Substitutions in an antibody Fv against a Bacillaceae helix-turn-helix transcriptional regulator

The starting design was an antibody Fv set against a helix-turn-helix transcriptional regulator from Bacillaceae. All structures and binding effects reported here were computed, and none were measured.

Target sequence: MIIKAKLNEFTSTRIKKGFSQRGLGRAANLSGALINQIESNDRNPSPESAKKICDVLQVNFDDIFFTESVCKSEQEKQII

Starting design, numbered sequentially along each chain: VH: QVHLVQSGAEVKKPGASVKVSCKASGYTFTNRNMHWVRQAPGQRLEWMGWIYPGEDVARYSQKFQDRVTITRDTSASTAYMELSSLRSEDTAVYYCALFIRPGSGYDRDIWGQGTMVTVSS VL: DIVMTQSPDSLAVSLGERATINCKSSQNLLDDDSGENYLAWYQQKPGQPPKLLFYWASNRASGVPDRFSGSGSGTDFTLTISSLQAEDVAVYYCHQLYIRPYTFGGGTKVEIK

Predicted complex (target, then binder):
């Protein structure tokens, strides 16, 4: 099971709560680069990181994140 | 068996627009960012932007923000990059690509074959 | 934007000799949370798309010969070809995948002396 951000909801919530990516990172004791990567669909945050973000933003997990079952994809076996 | 197949070469006049397609197969199209990168003759590769087809979210390099639009058709597993107000410096090969991101479900680095766009007066 | 600077711009190496390519980033690419350096190396031959050689600085992509190696951390990275072969004539690029925009180095052209 992996955690993914709802990109539009995540970005909108961060901006409306008055955080830059760096500012949210500082407030959550996470790097600004992690926040950038989450908002770029480049990073699946840990449960701990997702909780820290939700706590700082004062939102529920399902407001800005969702979970997805991980299936082993055929792409993992093929690098051309 | 992951493939990205791009539309054919284009010759355009300055001021026109070009729309390059990229048809994907062999993976779940909606789950991965698709990137667009160009390379002018003898120049470095230049990232233009990406689309996340699942949410129809596109982000662009600041350099191209005003002229580029990246879209997708999920029923056709196809992304499109449209560049408007073409100039001679836009002459380049345009690539679609999937970048590797181990541990995020992006387990392969795949590039389309490239689309040559020539802008000449 | 993270600026990626490669050196040299070109180099000529005799067959069987060592080729060394350097890449420097304007920002630290080592991510504290993942412990990974978000740098990739590509090989590009004329008329072809880039081909991935290494991801996260030192992880070899499938099918890349053992004579290639990637090393470095933080802001300084190296691609080495221990014994140059004729098929290694290409342009080599470093690429940062840390934050948008995902910038490339200027390239290093490797030729046979």
């Amino acid at each position: 099971m992996i955690i993914k951000a709802k990109l539009n909801e995540f970005t909108s919530t961060r901006i409306k709560k008055g955080f830059s990516q760096r500012g949210l990172g500082r407030a959550a004791n996470l790097s600004g680069a992690l926040i950038n990567q989450i908002e770029s669909n480049d990073r699946n945050p840990s449960p701990e990181s997702a909780k820290k973000i939700c706590d700082v933003l004062q939102v529920n997990f399902d407001d800005i994140f969702f979970t997805e079952s991980v299936c082993k994809s055929e792409q993992e076996k093929q690098i051309i | 068996q992951v493939h990205l197949v791009q539309s054919g070469a284009e010759v355009k006049k300055p001021g026109a627009s070009v729309k390059v397609s990229c048809k994907a197969s062999g993976y779940t199209f909606t789950n991965r960012n698709m990137h667009w990168v160009r390379q002018a003759p003898g120049q470095r590769l230049e990232w233009m932007g990406w689309i996340y087809p699942g949410e129809d979210v596109a982000r662009y390099s600041q350099k191209f923000q005003d002229r580029v639009t990246i879209t997708r058709d999920t029923s056709a597993s196809t992304a499109y990059m449209e560049l408007s107000s073409l100039r001679s410096e836009d002459t380049a090969v345009y690539y679609c690509a999937l970048f590797i991101r181990p541990g995020s479900g992006y387990d392969r680095d795949i590039w389309g074959q490239g689309t040559m766009v020539t802008v000449s007066s | 934007d993270i600026v990626m600077t490669q050196s040299p711009d070109s180099l000529a190496v005799s067959l069987g000799e060592r080729a060394t390519i350097n890449c420097k980033s304007s920002q630290n690419l080592l991510d504290d949370d993942s412990g990974e350096n978000y740098l990739a190396w590509y090989q590009q031959k004329p008329g072809q798309p880039p081909k991935l050689l290494f991801y996260w600085a030192s992880n070899r992509a499938s099918g890349v010969p053992d004579r290639f190696s990637g090393s470095g951390s933080g802001t300084d990275f190296t691609l080495t070809i221990s014994s140059l072969q004729a098929e290694d004539v290409a342009v080599y690029y470093c690429h940062q995948l840390y934050i948008r925009p995902y910038t490339f180095g200027g390239g290093t052209k490797v030729e046979i002396k």

In heavy CDR-H2, W50 lay against target S40, Y52 against target L7 and N41, and E55 against target K6 and L7. Heavy N33 hydrogen-bonded to target S40 and N41. Light CDR-L3 covered the target helix bearing A33, N36, Q37 and S40. In the following target loop, D42 formed a salt bridge with heavy R101, and R43 with light D31. This design served as the current lead.

The heavy P102R, light D33E variant was thought to leave the Fv about as able to bind. In a shifted pose, the longer light E33 formed a salt bridge with target R43, which the aspartate had only brushed. Heavy R102 grazed target D42, where the proline had no lasting contact. Neither substitution was kept.

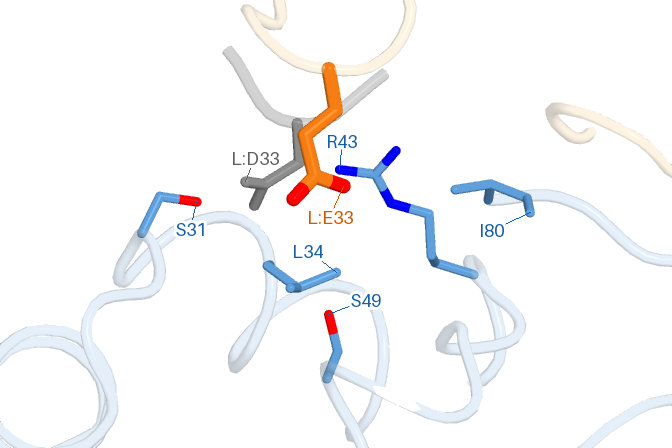
Light D33E near target L34 and R43, with the old side chain gray, the new one orange and target residues blue. Each close-up shows one of several predicted models, with close polar atoms joined by dashes; the text goes by what most predictions agree on, which may be fewer bonds.

Scoring heavy E55V with heavy D109K suggested far poorer binding. Heavy E55 had hydrogen-bonded to the backbone of target L7, which a valine side chain cannot do, while the charge reversal at heavy 109 fell outside the steady contacts. No reliable pose emerged, so the cause stayed unresolved, and the pair was dropped.

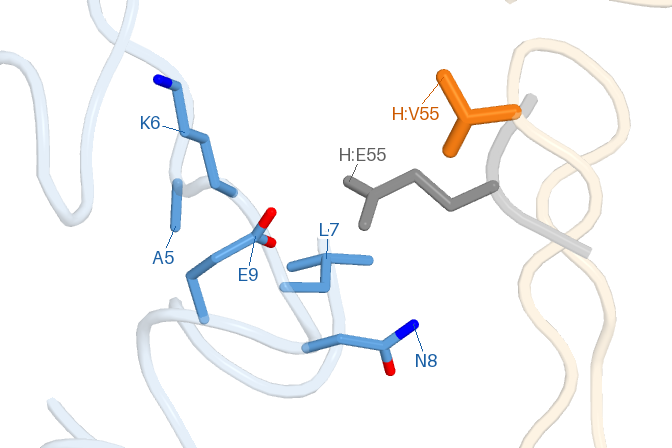
Heavy E55V near target K6, L7 and N8.

With heavy G26N and V57T, predicted binding went down. Heavy T57 rested on target L7 more fully than the valine had, but heavy 26 lost its faint touch on target E74 and Q75, and light I99 left target A33. A hydroxyl beside leucine, or the loss of a flexible glycine, may have been costly. The current lead stayed.

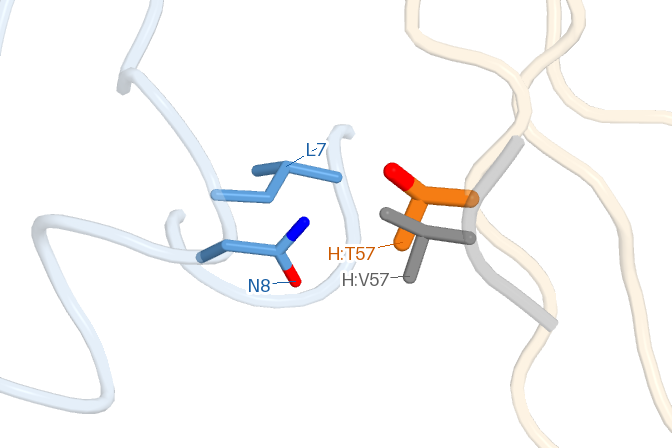
Heavy V57T beside target L7 and N8.

The heavy R108S, light D33E variant was expected to bind about as well as the current lead. Heavy 108 moved from target I79 to I80 at the C-terminal tail, and light E33 again paired with target R43. That salt bridge again came without a net gain, and the variant was set aside.

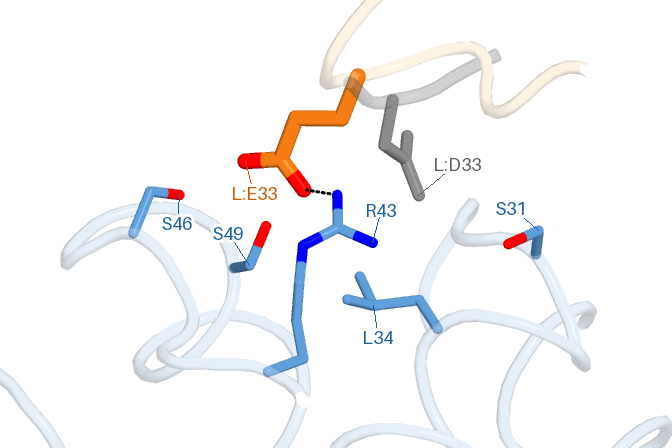
Light D33E with target L34 and R43.

Scoring heavy S104G with light D33S suggested essentially unchanged binding. The pose moved, heavy 104 lost a marginal contact with target N44, and light S33 hydrogen-bonded to target R43. A neutral polar group thus seemed acceptable at light 33. Neither change was carried forward.

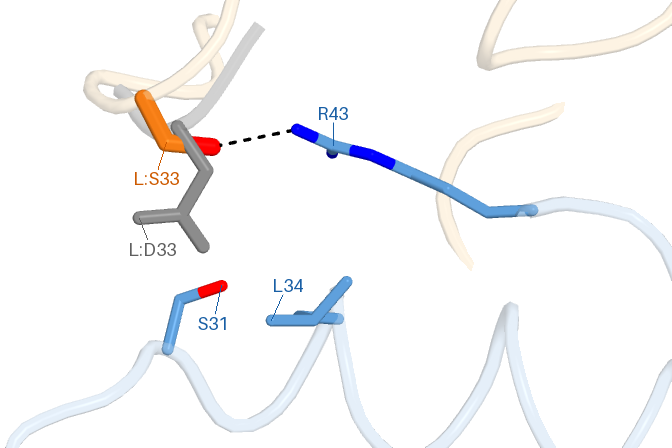
Light D33S with target L34 and R43.

With light Y98L and I99P, predicted binding stayed about level. Light 98 gave up its packing on target A33 and its backbone hydrogen bond to target Q37. Light 99 moved from target A33 and N36 to S40, and light R100 lost its bond to that serine. New hydrogen bonds from heavy T28 to target E74 and heavy R101 to target N44 may have compensated. The current lead was unchanged.

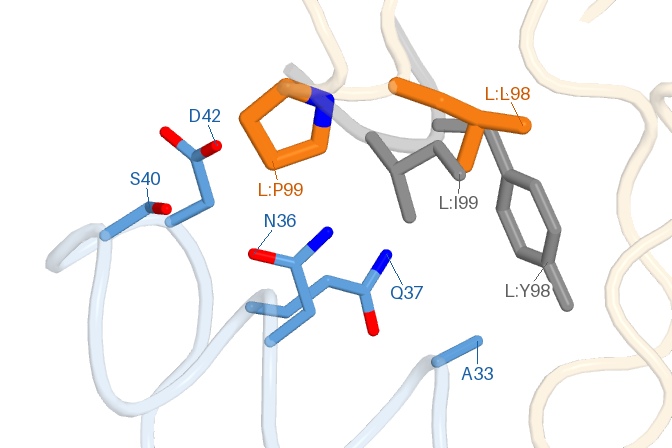
Light Y98L and I99P along target A33, N36, Q37 and S40.

The heavy D107Q, light R100Q variant was thought to be far better able to bind. Light R100 had hydrogen-bonded to target S40. The glutamine kept that bond, packed against the serine and bonded through its backbone to target N36. Heavy 107 lost a faint contact with target I79. As the pose shifted, heavy W50 met target N41, and heavy V57 and R59 engaged target N8. A shorter, neutral side chain plausibly suited this uncharged patch of helix, though the substitutions were not tested separately. This design became the current lead.

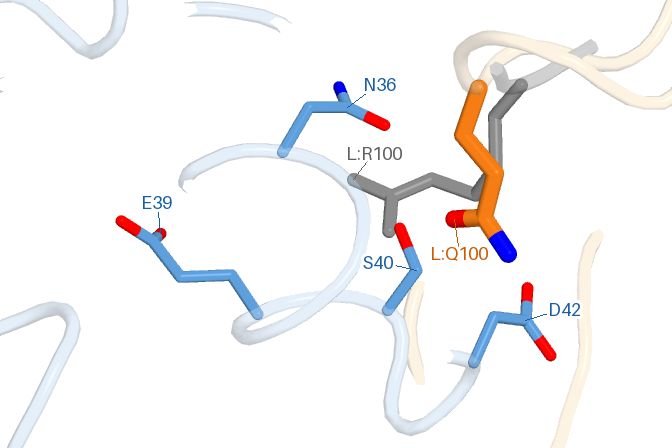
Light R100Q beside target N36, E39 and S40.

Scoring heavy Y52F with heavy E55G suggested little change in binding. Without the hydroxyl, heavy 52 lost a hydrogen bond to target K4 and only skimmed target L7 and N41. Glycine at heavy 55 gave up the contacts with target L7, but also removed a negative charge near target E9. Relief of that repulsion may have offset the losses. The pair was not kept.

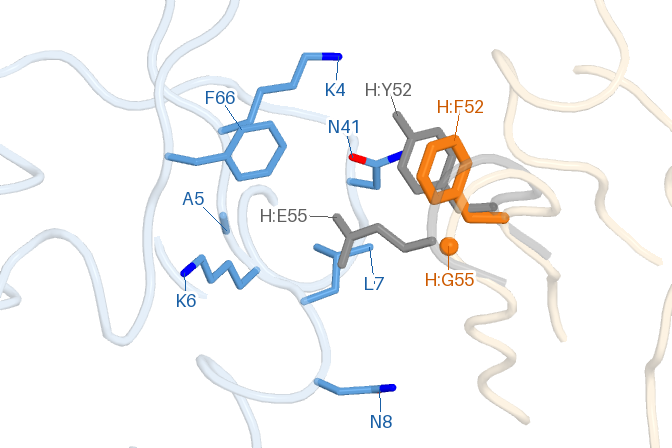
Heavy Y52F and E55G near target K4, L7 and N41.

With heavy S104G and light I99L, modelled binding fell. Light L99 covered target A33 and N36 as the isoleucine had, and heavy 104 lost only a slight contact with target D42. However, the pose shifted, and CDR-H3 gained backbone bonds while heavy R101 lost its salt bridge to target D42. Heavy W50 and R59 also parted from target N41 and N8, respectively. This rearrangement may have been the cost, and the current lead stood.

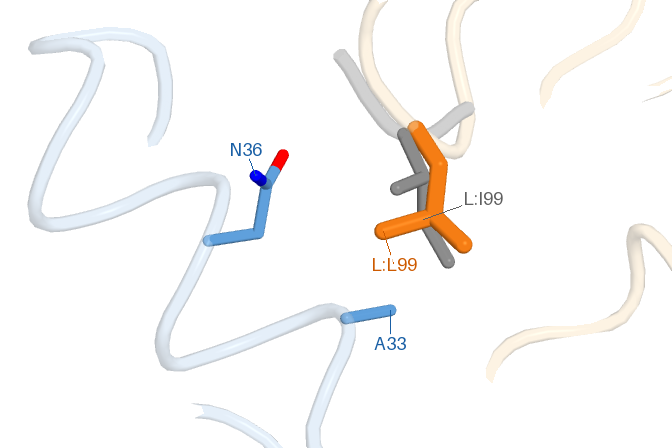
Light I99L against target A33 and N36.

The heavy R32Y, light Y98L variant was predicted to be less able to bind. Heavy 32 traded a glancing contact with target E76 for packing on target I80. Light L98 preserved the tyrosine's contacts with target A33 and Q37, while heavy E55 stopped packing on target L7. These small changes did not clearly explain the decline. Both substitutions were dropped.

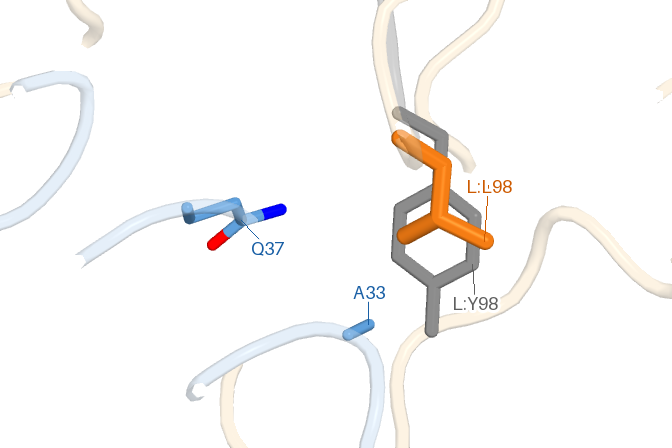
Light Y98L beside target A33 and Q37.

Scoring heavy N31G with heavy R108L suggested poorer binding. Heavy 31 lost weak contacts with target E68, K72 and E76, and heavy 108 went from resting on target I80 to grazing target I79. Perhaps more importantly, the altered pose broke the bond from heavy N33 to target D42 and the packing of heavy W50 on target N41 and heavy E55 on target L7. The design was discarded.

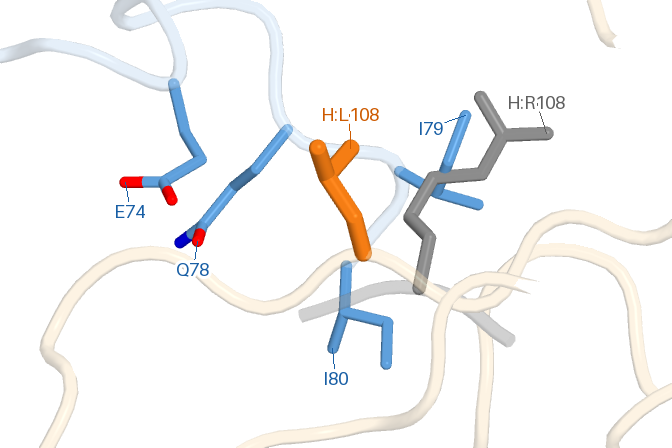
Heavy R108L near target I79 and I80.

With heavy W50Y and G105L, predicted binding dropped sharply. The tryptophan had spanned target L7, S40 and N41, whereas the smaller tyrosine reached only S40. Heavy L105 brushed target I79, where glycine had no stable contact. The pose changed, and heavy V57 and R59 released target N8. The broad indole probably helped seat the Fv, although bulk in CDR-H3 could also have hurt. The current lead was retained.

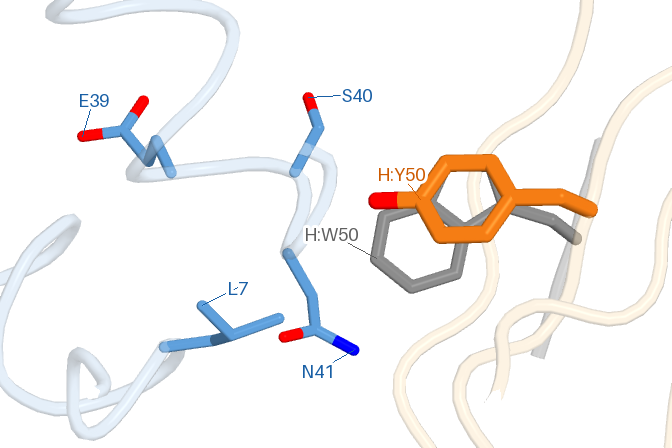
Heavy W50Y facing target L7, S40 and N41.

The heavy R108L, light Y102D variant was expected to remain about as able to bind. Heavy 108 moved from target I80 to I79. Light 102 exchanged a hydrogen bond to target D42 for a like charge beside it, and light Q100 switched its bond from target S40 to D42. That bond, with another from heavy S104 to the target D42 backbone, may have cushioned the repulsion. Neither substitution was adopted.

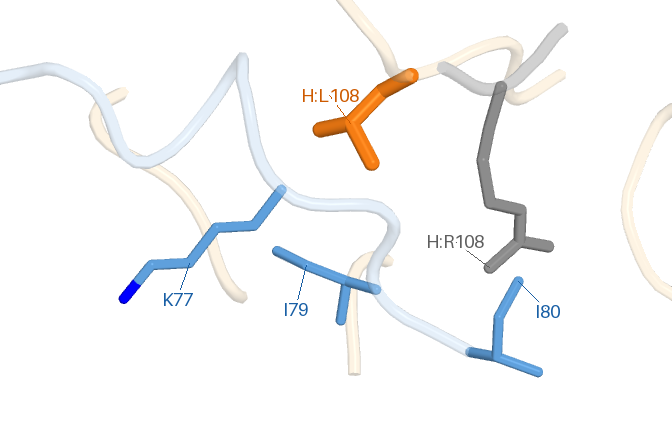
Heavy R108L beside target I79 and I80.

Scoring heavy N31R with heavy E55Q suggested better binding. Heavy R31 made no lasting contact, losing the asparagine's faint ones. Heavy Q55 kept the packing and backbone bond at target L7, added a bond to the backbone of target A5, and removed the like charge near target E9. Unlike a carboxylate, an amide can donate to backbone carbonyls, making heavy Q55 the likelier contributor, though it was not isolated. The gain came despite heavy R101 losing its salt bridge to target D42. This design became the current lead.

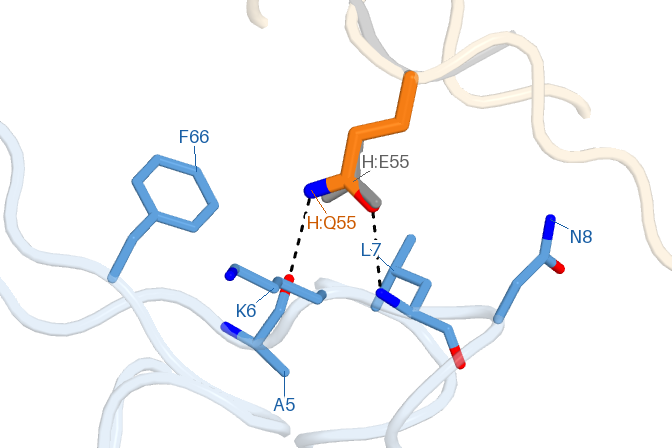
Heavy E55Q alongside target A5, K6 and L7.

With heavy Y27F and R101Y, computed binding held roughly steady. Heavy F27 picked up a slight touch on target E76, and heavy W50 slipped off target N41. Heavy R101 had by then only skimmed target N41, D42 and N44, so a tyrosine grazing target D42 probably sacrificed little. The pair was not carried forward.

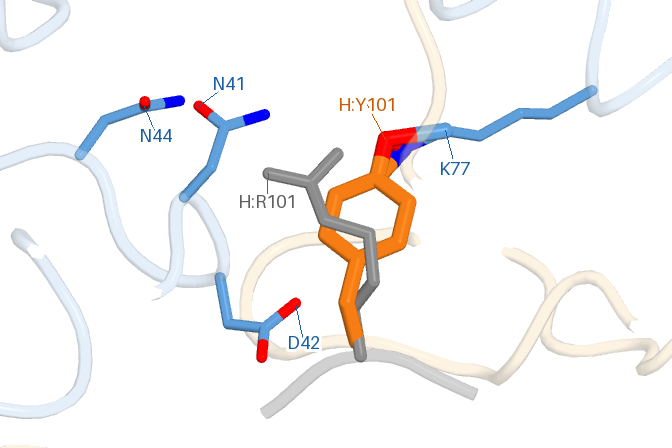
Heavy R101Y near target N41, D42 and N44.

The heavy Y106F, R108T variant was thought to bind much like the current lead. In a shifted pose, heavy 106 gained packing on target Q78 and heavy 108 lost target I80. Such contacts with the tail appeared interchangeable. The current lead was kept.

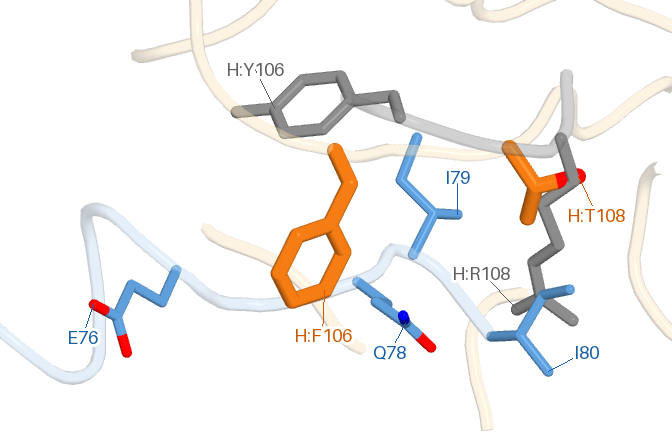
Heavy Y106F and R108T near target Q78, I79 and I80.

Scoring heavy Q55E with light Q100R, both returns to starting residues, suggested far poorer binding. Heavy E55 lost the bond to target A5, packed on target K6 instead of L7, and again put negative charge near target E9. Light R100 kept its hydrogen bonds but no longer packed on target S40. The pose moved, and a new salt bridge from heavy R31 to target E68 did not make up the difference. Because heavy R31 and Q107 were still present, the decline indicated that one or both of the replaced glutamines mattered. The reversions were dropped.

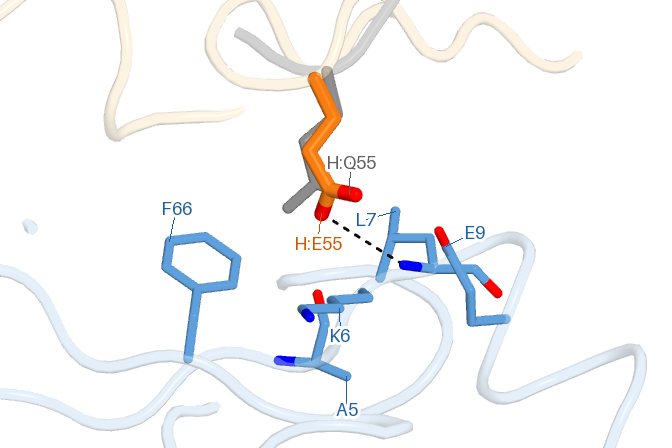
Heavy Q55E near target A5, K6, L7 and E9.

The best design overall carried heavy N31R, E55Q and D107Q with light R100Q. It was predicted to bind far better than the starting design, with a confidently modelled interface.

Final design: VH: QVHLVQSGAEVKKPGASVKVSCKASGYTFTRRNMHWVRQAPGQRLEWMGWIYPGQDVARYSQKFQDRVTITRDTSASTAYMELSSLRSEDTAVYYCALFIRPGSGYQRDIWGQGTMVTVSS VL: DIVMTQSPDSLAVSLGERATINCKSSQNLLDDDSGENYLAWYQQKPGQPPKLLFYWASNRASGVPDRFSGSGSGTDFTLTISSLQAEDVAVYYCHQLYIQPYTFGGGTKVEIK

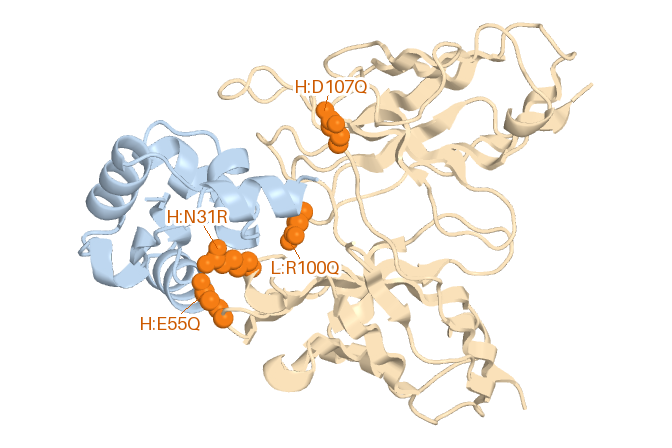
The whole final complex, with the target pale blue, the Fv pale orange and side chains differing from the start as orange spheres.

The predictions favored a binder that joined the target's K4 to N8 stretch with its A33 to R43 helix and loop. They most clearly favored neutral amides at heavy 55, against the target A5 and L7 backbone, and at light 100, against target N36 and S40. The favored arrangement also had a broad aromatic at heavy 50 across target L7, S40 and N41, a hydrophobic residue at heavy 57 on target L7, and hydrogen-bonding side chains at heavy 33 and 59. Light Y98 and I99 covered the target helix, and light D31 and D33 paired with target R43.

Heavy 101, heavy 108 and light 33 appeared tolerant, and added salt bridges or tail contacts did not reliably help. The predictions argued against combining an acid at heavy 55, near target E9, with arginine at light 100. More tentatively, since substitutions came in pairs, they disfavored shrinking heavy W50 or pulling CDR-H2 away from target N8 and N41.